Scientist: The target is bacterial 3-dehydroquinate dehydratase: MKFLIINGPNLNLLGKRQPEIYGRVSLDEINQQLKSLAAEYRVALEFFQSNSEGEIIDVLHRAGTDKTDIDCIILNPGALTHYSYALADAVAAISIPVIEVHLSNIYGREKFRRESVVASVATGQITGFGPASYIAAFYAALYLLGKEMRRI

The starting antibody Fv, numbered sequentially along each chain, is: VH: EVQLVESGAEVKKPGASVKVSCKASGYTFTDSAIHWVRQAPGQRLEWMGWIIVYYDKTKYSQKFQDRVTITRDTSASTAYMELSSLRSEDTAIYYCAREEIIEPNPEVFGEFGGMDYWGQGTLVTVSS VL: QSALTQPASVSGSPGQSITISCTGTSSNIGRYKEVSWFQQHPGKAPKLMLYDVSKRASGVSSRFSGSKSGNTASLTISGLQAEDEADYYCSSLDTGVGFVFGGGTKLTVL

Predicted structure:
Amino acid sequence: MKFLIINGPNLNLLGKRQPEIYGRVSLDEINQQLKSLAAEYRVALEFFQSNSEGEIIDVLHRAGTDKTDIDCIILNPGALTHYSYALADAVAAISIPVIEVHLSNIYGREKFRRESVVASVATGQITGFGPASYIAAFYAALYLLGKEMRRI
Amino acid sequence: EVQLVESGAEVKKPGASVKVSCKASGYTFTDSAIHWVRQAPGQRLEWMGWIIVYYDKTKYSQKFQDRVTITRDTSASTAYMELSSLRSEDTAIYYCAREEIIEPNPEVFGEFGGMDYWGQGTLVTVSS
Amino acid sequence: QSALTQPASVSGSPGQSITISCTGTSSNIGRYKEVSWFQQHPGKAPKLMLYDVSKRASGVSSRFSGSKSGNTASLTISGLQAEDEADYYCSSLDTGVGFVFGGGTKLTVL
């Protein structure tokens, strides 16, 4: 069983940029928490972060081919979620479950941040729990794939 | 060369505890899980639990979870299994076994190997 | 608890092929790729022969092969040799339990 964790633009600065909104936990620290869970549940992980919309779309296309063993995608699209119909189309084009995540509650922010064009084509969305949004998505992926969730 | 060396045989009375050590060498200890598996005389192998060394995370078989504690000391490259409230049916050979967890770079985690290297086994005899 | 079912014994002649079956459930073999086979000679620790159904452990002869179909895994040993005489155990990852083992199969080479 293998999950692909995709982080969009500016998420490489997590923990440094706007800590009052996104917290002080880095992307590396979130990935370490995910690796701890993955070891416990015997899940392989692949991590990808890019500031390029096109690179993220290409990764989604590759994950959706028969040549990968990706069973679920956990996607934090960053700001792309609010306007990138190209990203939404890429998500809609693949048959692998895609769980959209955000650290902040996007619905409690500026009006333009309250819409996700990805949400309508994603398998589900988890928003507003800080780093725990990724943790919750990991467990949601296990549930979708029929794994036992004994350690919640 | 990968090697797991367990502590020596033990004789215990019912109600006592035993702690078996498993010293690893020939590989990076923190890149692995250590499983504990026992075998009573003439019986099947029985999984007791494991520890993910780097994260200090354990999982126990339901049969043993109230009596088993698995720990490690990374500075000594050693895992430990402690079984408490011993009974005569706990008489068995106790094995540690390595499972490699492969992380070739920070962006790729987790090819899980098999239990590929085993300790020599520790005989624990529980008798009055 | 879930246990995997193996025949108690199997026999074959030198040079022949034999197959040992390992039957589980949809909570173990039917769900997970983590299916392994171990060889155990008397008085010795188990030796990993195959993992992930069909992958040979380092140094294991190509005479050992594995497969699964549904809830049943199979170990096939071709070109039987006297040193193949041992006990063979299968194991599988299991939902909620961790790992489960079969009861073992005694292989006799006649």

Colleague: All structures and binding outcomes here are computed predictions, not assay measurements.

Scientist: The first candidate has heavy Glu107 to Asn and light Glu34 to Asp. Heavy Glu107 rests against target Phe47, with a hydrogen bond between their backbones, and light Glu34 forms a salt bridge with target Arg42. Can I order it without worrying about losing binding?

Colleague: Yes, predicted binding improves, and both mutations carry forward. Asn keeps the Phe47 contacts and the shorter Asp still reaches Arg42, so the contacts don't explain the gain or show which mutation provides it.

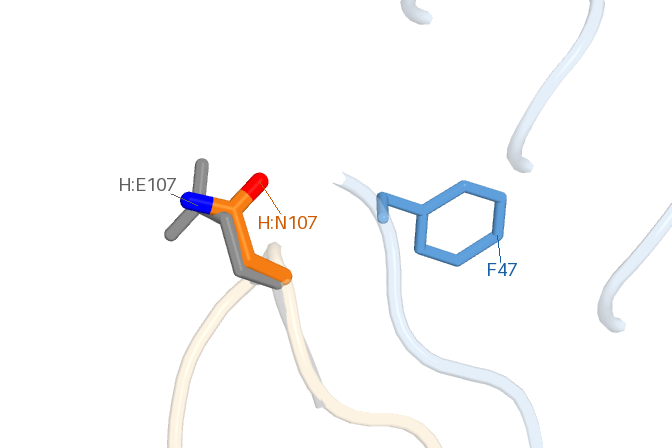
Heavy Glu107 to Asn beside target Phe47, with the old side chain gray, the new one orange and the target blue. Throughout, dashed lines are the polar contacts of just the one model drawn; the discussion ignores those that don't recur across predictions.

Scientist: Next are heavy Glu99 to Gln and light Phe99 to Glu. Both original residues meet target Arg42, the Glu through a salt bridge and the Phe by packing. Is this candidate predicted to bind more strongly?

Colleague: No, it appears to bind far more weakly. Heavy Gln99 hydrogen-bonds to Arg42 and light Glu99 takes over the salt bridge, while heavy Asn107 stops packing against target Phe47. A relocated charge may be a poor substitute for the original arrangement of acid and aromatic ring.

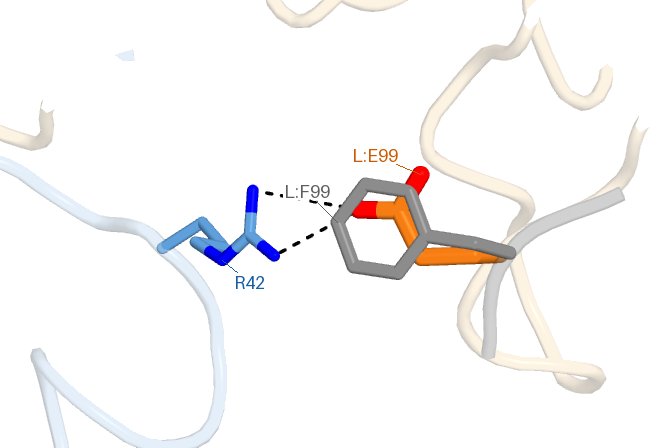
Light Phe99 to Glu, with target Arg42.

Scientist: Take heavy Tyr55 to Phe with light Leu93 to Arg. The Tyr hydrogen-bonds to target Gln32 and lies against Lys35, Ser36 and Ala39 on that helix; the Leu touches target Arg42. Would these raise or lower binding?

Colleague: Neither; predicted binding is about level, so we keep neither. Phe retains only Lys35 and Ser36. Light Arg93 bonds to the backbone of target Tyr41 and pairs with target Glu148, but puts its positive charge against Arg42. Heavy Pro106 also loses its backbone bond to target Lys35, and heavy Asn107 its packing with target Phe47. Gains and losses may cancel.

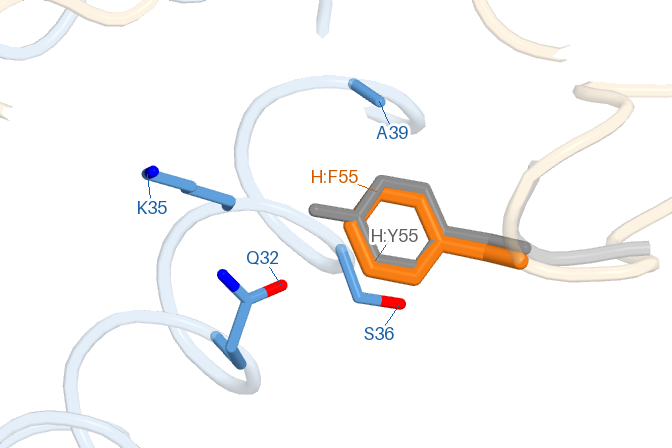
Heavy Tyr55 to Phe, with target Gln32, Lys35, Ser36 and Ala39.

Scientist: Light Tyr32, in CDR-L1, has no steady target contact in the best design so far. How would light Tyr32 to Phe fare?

Colleague: Likely on par, so Tyr stays. Phe makes no lasting contact either, which suggests the hydroxyl contributes little.

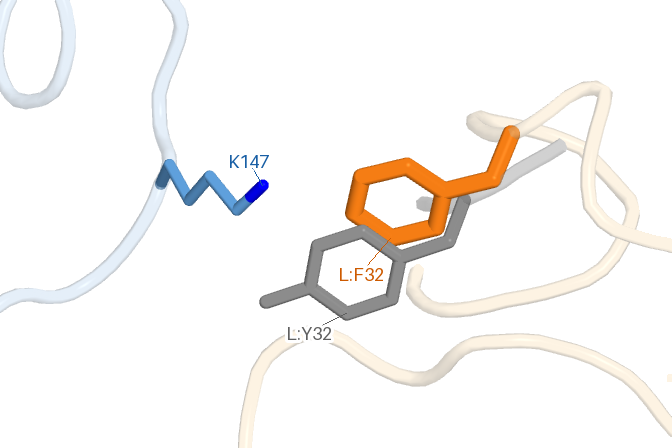
Light Tyr32 to Phe, with target Lys147.

Scientist: Now heavy Lys57 to Tyr and light Phe99 to Tyr. The Lys hydrogen-bonds to target Ser36 and forms a salt bridge with target Glu40, and the Phe lies against target Arg42. Is binding impaired?

Colleague: Yes, severely, in the prediction. Heavy Tyr57 merely leans on Glu40, and light Tyr99 hydrogen-bonds to Arg42 instead of packing against it. Heavy Lys59 and light Leu93 pick up target Ile152. Losing the charge pair or adding a hydroxyl beside Arg42 could each be costly.

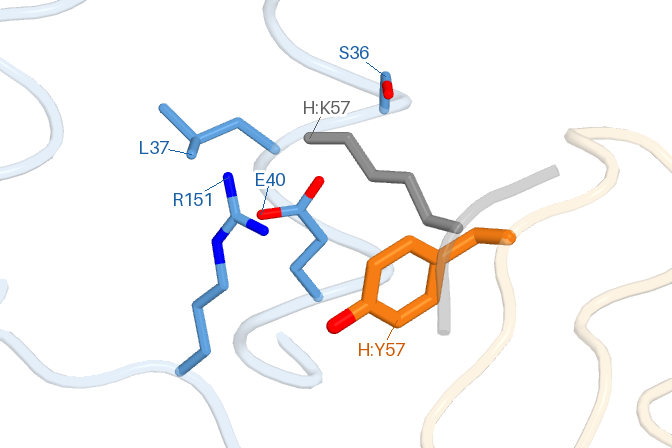
Heavy Lys57 to Tyr, with target Ser36, Leu37, Glu40 and Arg151.

Scientist: How would binding shift with heavy Gly113 to Thr and light Val97 to Arg? Both sit in third CDR loops, without steady target contacts.

Colleague: It is predicted to strengthen, and both join the best design so far. Neither new residue settles against the target, though heavy Trp50 now touches target Glu40. An indirect effect on loop shape is possible, but the contacts offer no clear explanation.

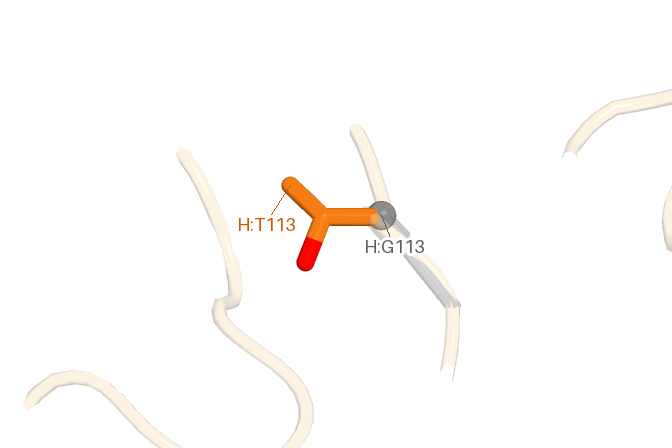
Heavy Gly113 to Thr, with no target residue near enough to draw.

Scientist: Consider heavy Phe109 to Val with light Phe99 to Leu. Heavy Phe109, in CDR-H3, nestles among target Lys35, Ala38, Ala39 and Leu45, and bonds backbone to backbone with Leu45. Light Phe99 touches target Arg42. Can I order this without risking binding?

Colleague: No, predicted binding drops. Val keeps only Lys35 and the backbone bond, and light Leu99 has no steady contact. Heavy Val108 gains target Glu46, but heavy Trp50 and Ile52 leave target Glu40, and heavy Glu103 loses its salt bridge to target Lys35. The smaller side chains probably leave space unfilled.

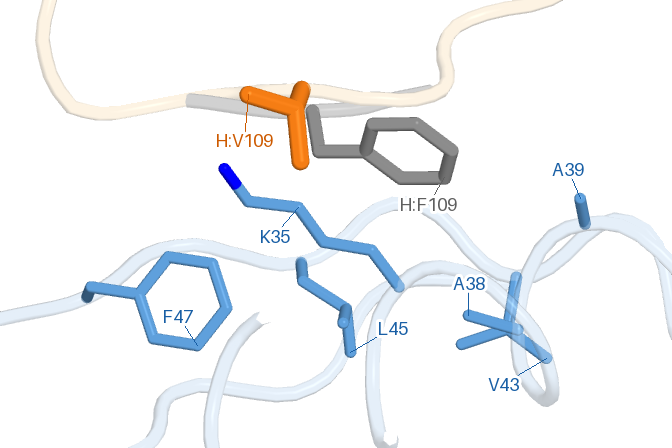
Heavy Phe109 to Val, with target Lys35, Ala38, Ala39, Val43, Leu45 and Phe47.

Scientist: In the best design so far, light Tyr32 now touches target Lys147. In this setting, is light Tyr32 to Phe predicted to bind more strongly?

Colleague: No, it appears comparable, and Tyr stays. Phe loses the Lys147 contact, so that contact seems dispensable.

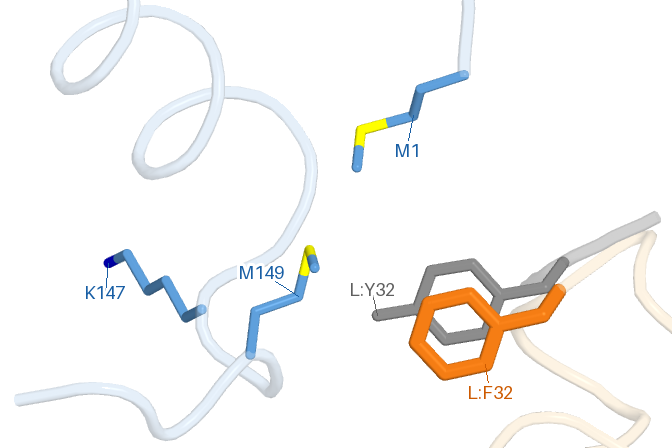
Light Tyr32 to Phe, with target Met1, Lys147 and Met149.

Scientist: What about heavy Phe109 to Ile with light Thr95 to Gly? That Phe sits between the target's helix and its Leu45 strand, and the Thr rests against target Glu148. Would binding rise or fall?

Colleague: It is expected to fall sharply. Ile keeps the backbone bond and touches target Lys35 and Phe47, but no longer packs against Ala38, Ala39 or Leu45. Gly hardly reaches Glu148. Heavy Lys57 gains packing with target Ser36, while heavy Tyr55 and Glu103 lose their bonds to target Gln32 and Lys35. A branched chain may fit worse than a flat ring, though the Gly could share the blame.

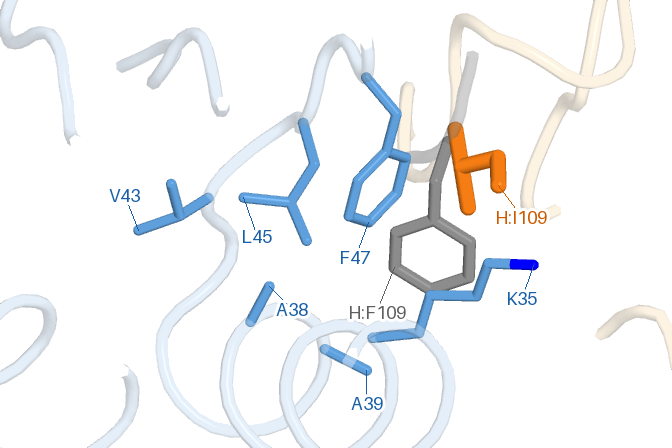
Heavy Phe109 to Ile, with target Lys35, Ala38, Ala39, Val43, Leu45 and Phe47.

Scientist: Suppose heavy Tyr55 to Phe comes with light Leu93 to Met. The Tyr lies along the target helix, bonded to Gln32, and the Leu against target Arg42. How would that fare?

Colleague: Likely on par, so neither is adopted. Phe again holds only target Lys35 and Ser36, while Met keeps the Arg42 contact. Light Tyr32 and Thr95 let go of target Lys147 and Glu148. Both Phe55 candidates suggest the Gln32 hydrogen bond is optional.

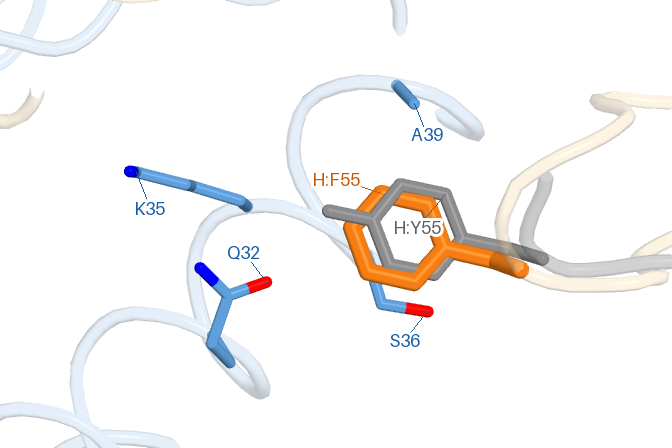
Heavy Tyr55 to Phe, with target Gln32, Lys35, Ser36 and Ala39.

Scientist: Is binding impaired by heavy Phe109 to Arg alone, replacing the ring among target Lys35, Ala38, Ala39 and Leu45?

Colleague: Yes, it is predicted to weaken. Arg keeps the backbone bond and touches target Lys35 and Phe47, but gives up the other packing and brings like charge near Lys35. Heavy Glu111 also nears the similarly charged target Asp69. Heavy Val108 gains target Glu46, while contacts with target Glu40 and Gln32 are lost. As with Val and Ile, the likely problem is leaving the hydrophobic patch poorly covered, and here a single mutation suffices.

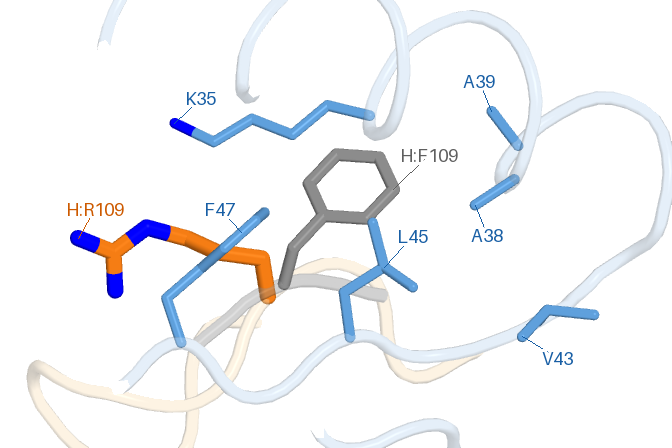
Heavy Phe109 to Arg, with target Lys35, Ala38, Ala39, Val43, Leu45 and Phe47.

Scientist: How would binding shift with heavy Tyr55 to Ser and heavy Asn107 to Val? The Tyr spans target Gln32 to Ala39, and the Asn touches target Phe47 and bonds to its backbone.

Colleague: It is expected to weaken. Ser only grazes target Ser36, and Val keeps the backbone bond without the packing. Heavy Trp50 leaves target Glu40 and heavy Phe109 leaves target Ala39, though heavy Lys59 and light Leu93 reach target Ile152. Since Phe is tolerated at heavy 55, losing the ring is a plausible cause, but Val may contribute.

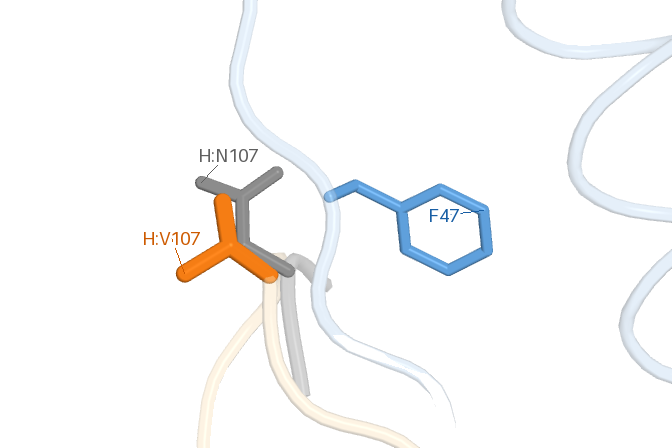
Heavy Asn107 to Val, with target Phe47.

Scientist: Next come heavy Gly110 to Asp and light Arg31 to Phe. The Gly just brushes target Ala44, and the Arg hydrogen-bonds to the backbone of target Gly146. Can I order these without losing binding?

Colleague: No, predicted binding drops steeply. Asp still only brushes Ala44, while Phe trades the hydrogen bond for packing against target Met1, Leu145 and Gly146. That bond may matter, or CDR-H3 may need glycine's flexibility; this pair can't distinguish them.

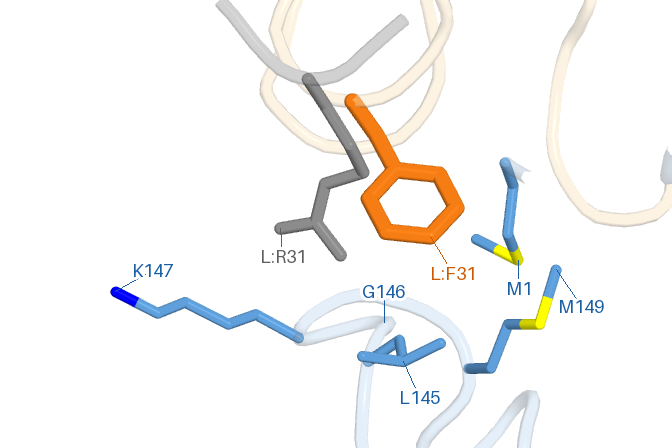
Light Arg31 to Phe, with target Met1, Leu145, Gly146, Lys147 and Met149.

Scientist: Heavy Pro104, in CDR-H3, has no steady target contact. Is heavy Pro104 to Lys predicted to bind more strongly?

Colleague: Yes, it appears to, and it is kept. Lys makes no steady contact either, and heavy Trp50 and Phe109 lose touch with target Glu40 and Ala39, respectively. The contacts don't account for the gain; removing proline may relax the loop.

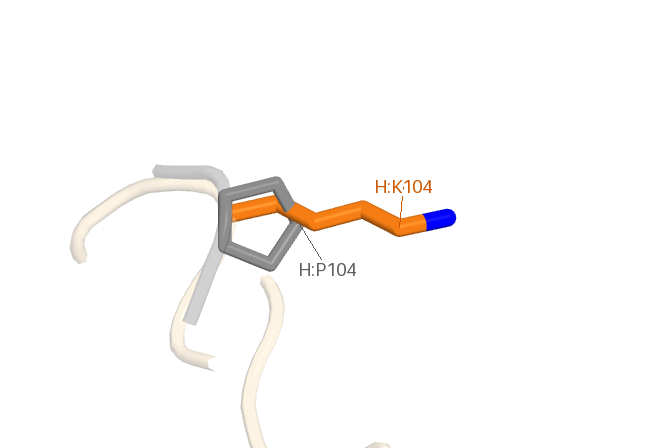
Heavy Pro104 to Lys, with no target residue near enough to draw.

Scientist: Which design is best overall?

Colleague: That last candidate, which has a confidently modelled interface and is predicted to bind far better than the start. It carries heavy Pro104 to Lys, Glu107 to Asn and Gly113 to Thr, plus light Glu34 to Asp and Val97 to Arg.

Its sequence is: VH: EVQLVESGAEVKKPGASVKVSCKASGYTFTDSAIHWVRQAPGQRLEWMGWIIVYYDKTKYSQKFQDRVTITRDTSASTAYMELSSLRSEDTAIYYCAREEIIEKNPNVFGEFTGMDYWGQGTLVTVSS VL: QSALTQPASVSGSPGQSITISCTGTSSNIGRYKDVSWFQQHPGKAPKLMLYDVSKRASGVSSRFSGSKSGNTASLTISGLQAEDEADYYCSSLDTGRGFVFGGGTKLTVL

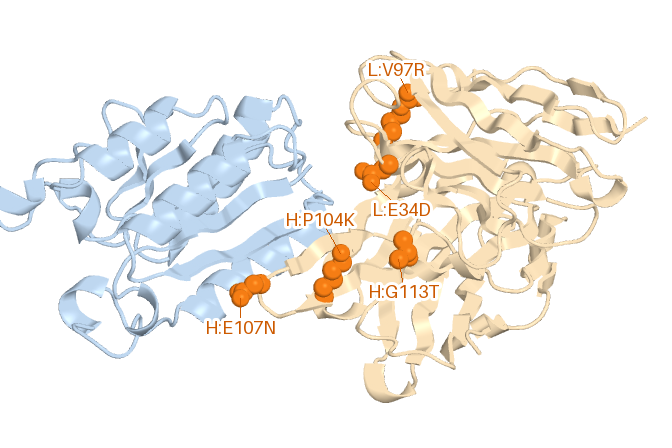
The final complex, with the target pale blue, the binder pale orange and side chains that differ from the start as orange spheres.

Scientist: So what does this target want from a binder?

Colleague: The predictions favor surrounding target Arg42 with acids at heavy 99 and light 34, and aromatic rings at heavy 50, heavy 112 and light 99. Along the target helix, they favor a ring at heavy 55, heavy Lys57 opposite Glu40, and heavy Glu103 opposite Lys35. Heavy 107 and 109 bond to the target strand's backbone at Phe47 and Leu45, with Phe preferred at 109 to cover the hydrophobic patch.

They argue against branched or positively charged replacements at heavy 109. Shrinking heavy 55 and replacing light Phe99, light Arg31 or heavy Lys57, Glu99 or Gly110 also look risky, though that evidence comes from paired mutations. Light 32 and 93 seem tolerant. The predicted gains come from keeping the main contacts while making conservative swaps or changing loop residues that don't steadily touch the target.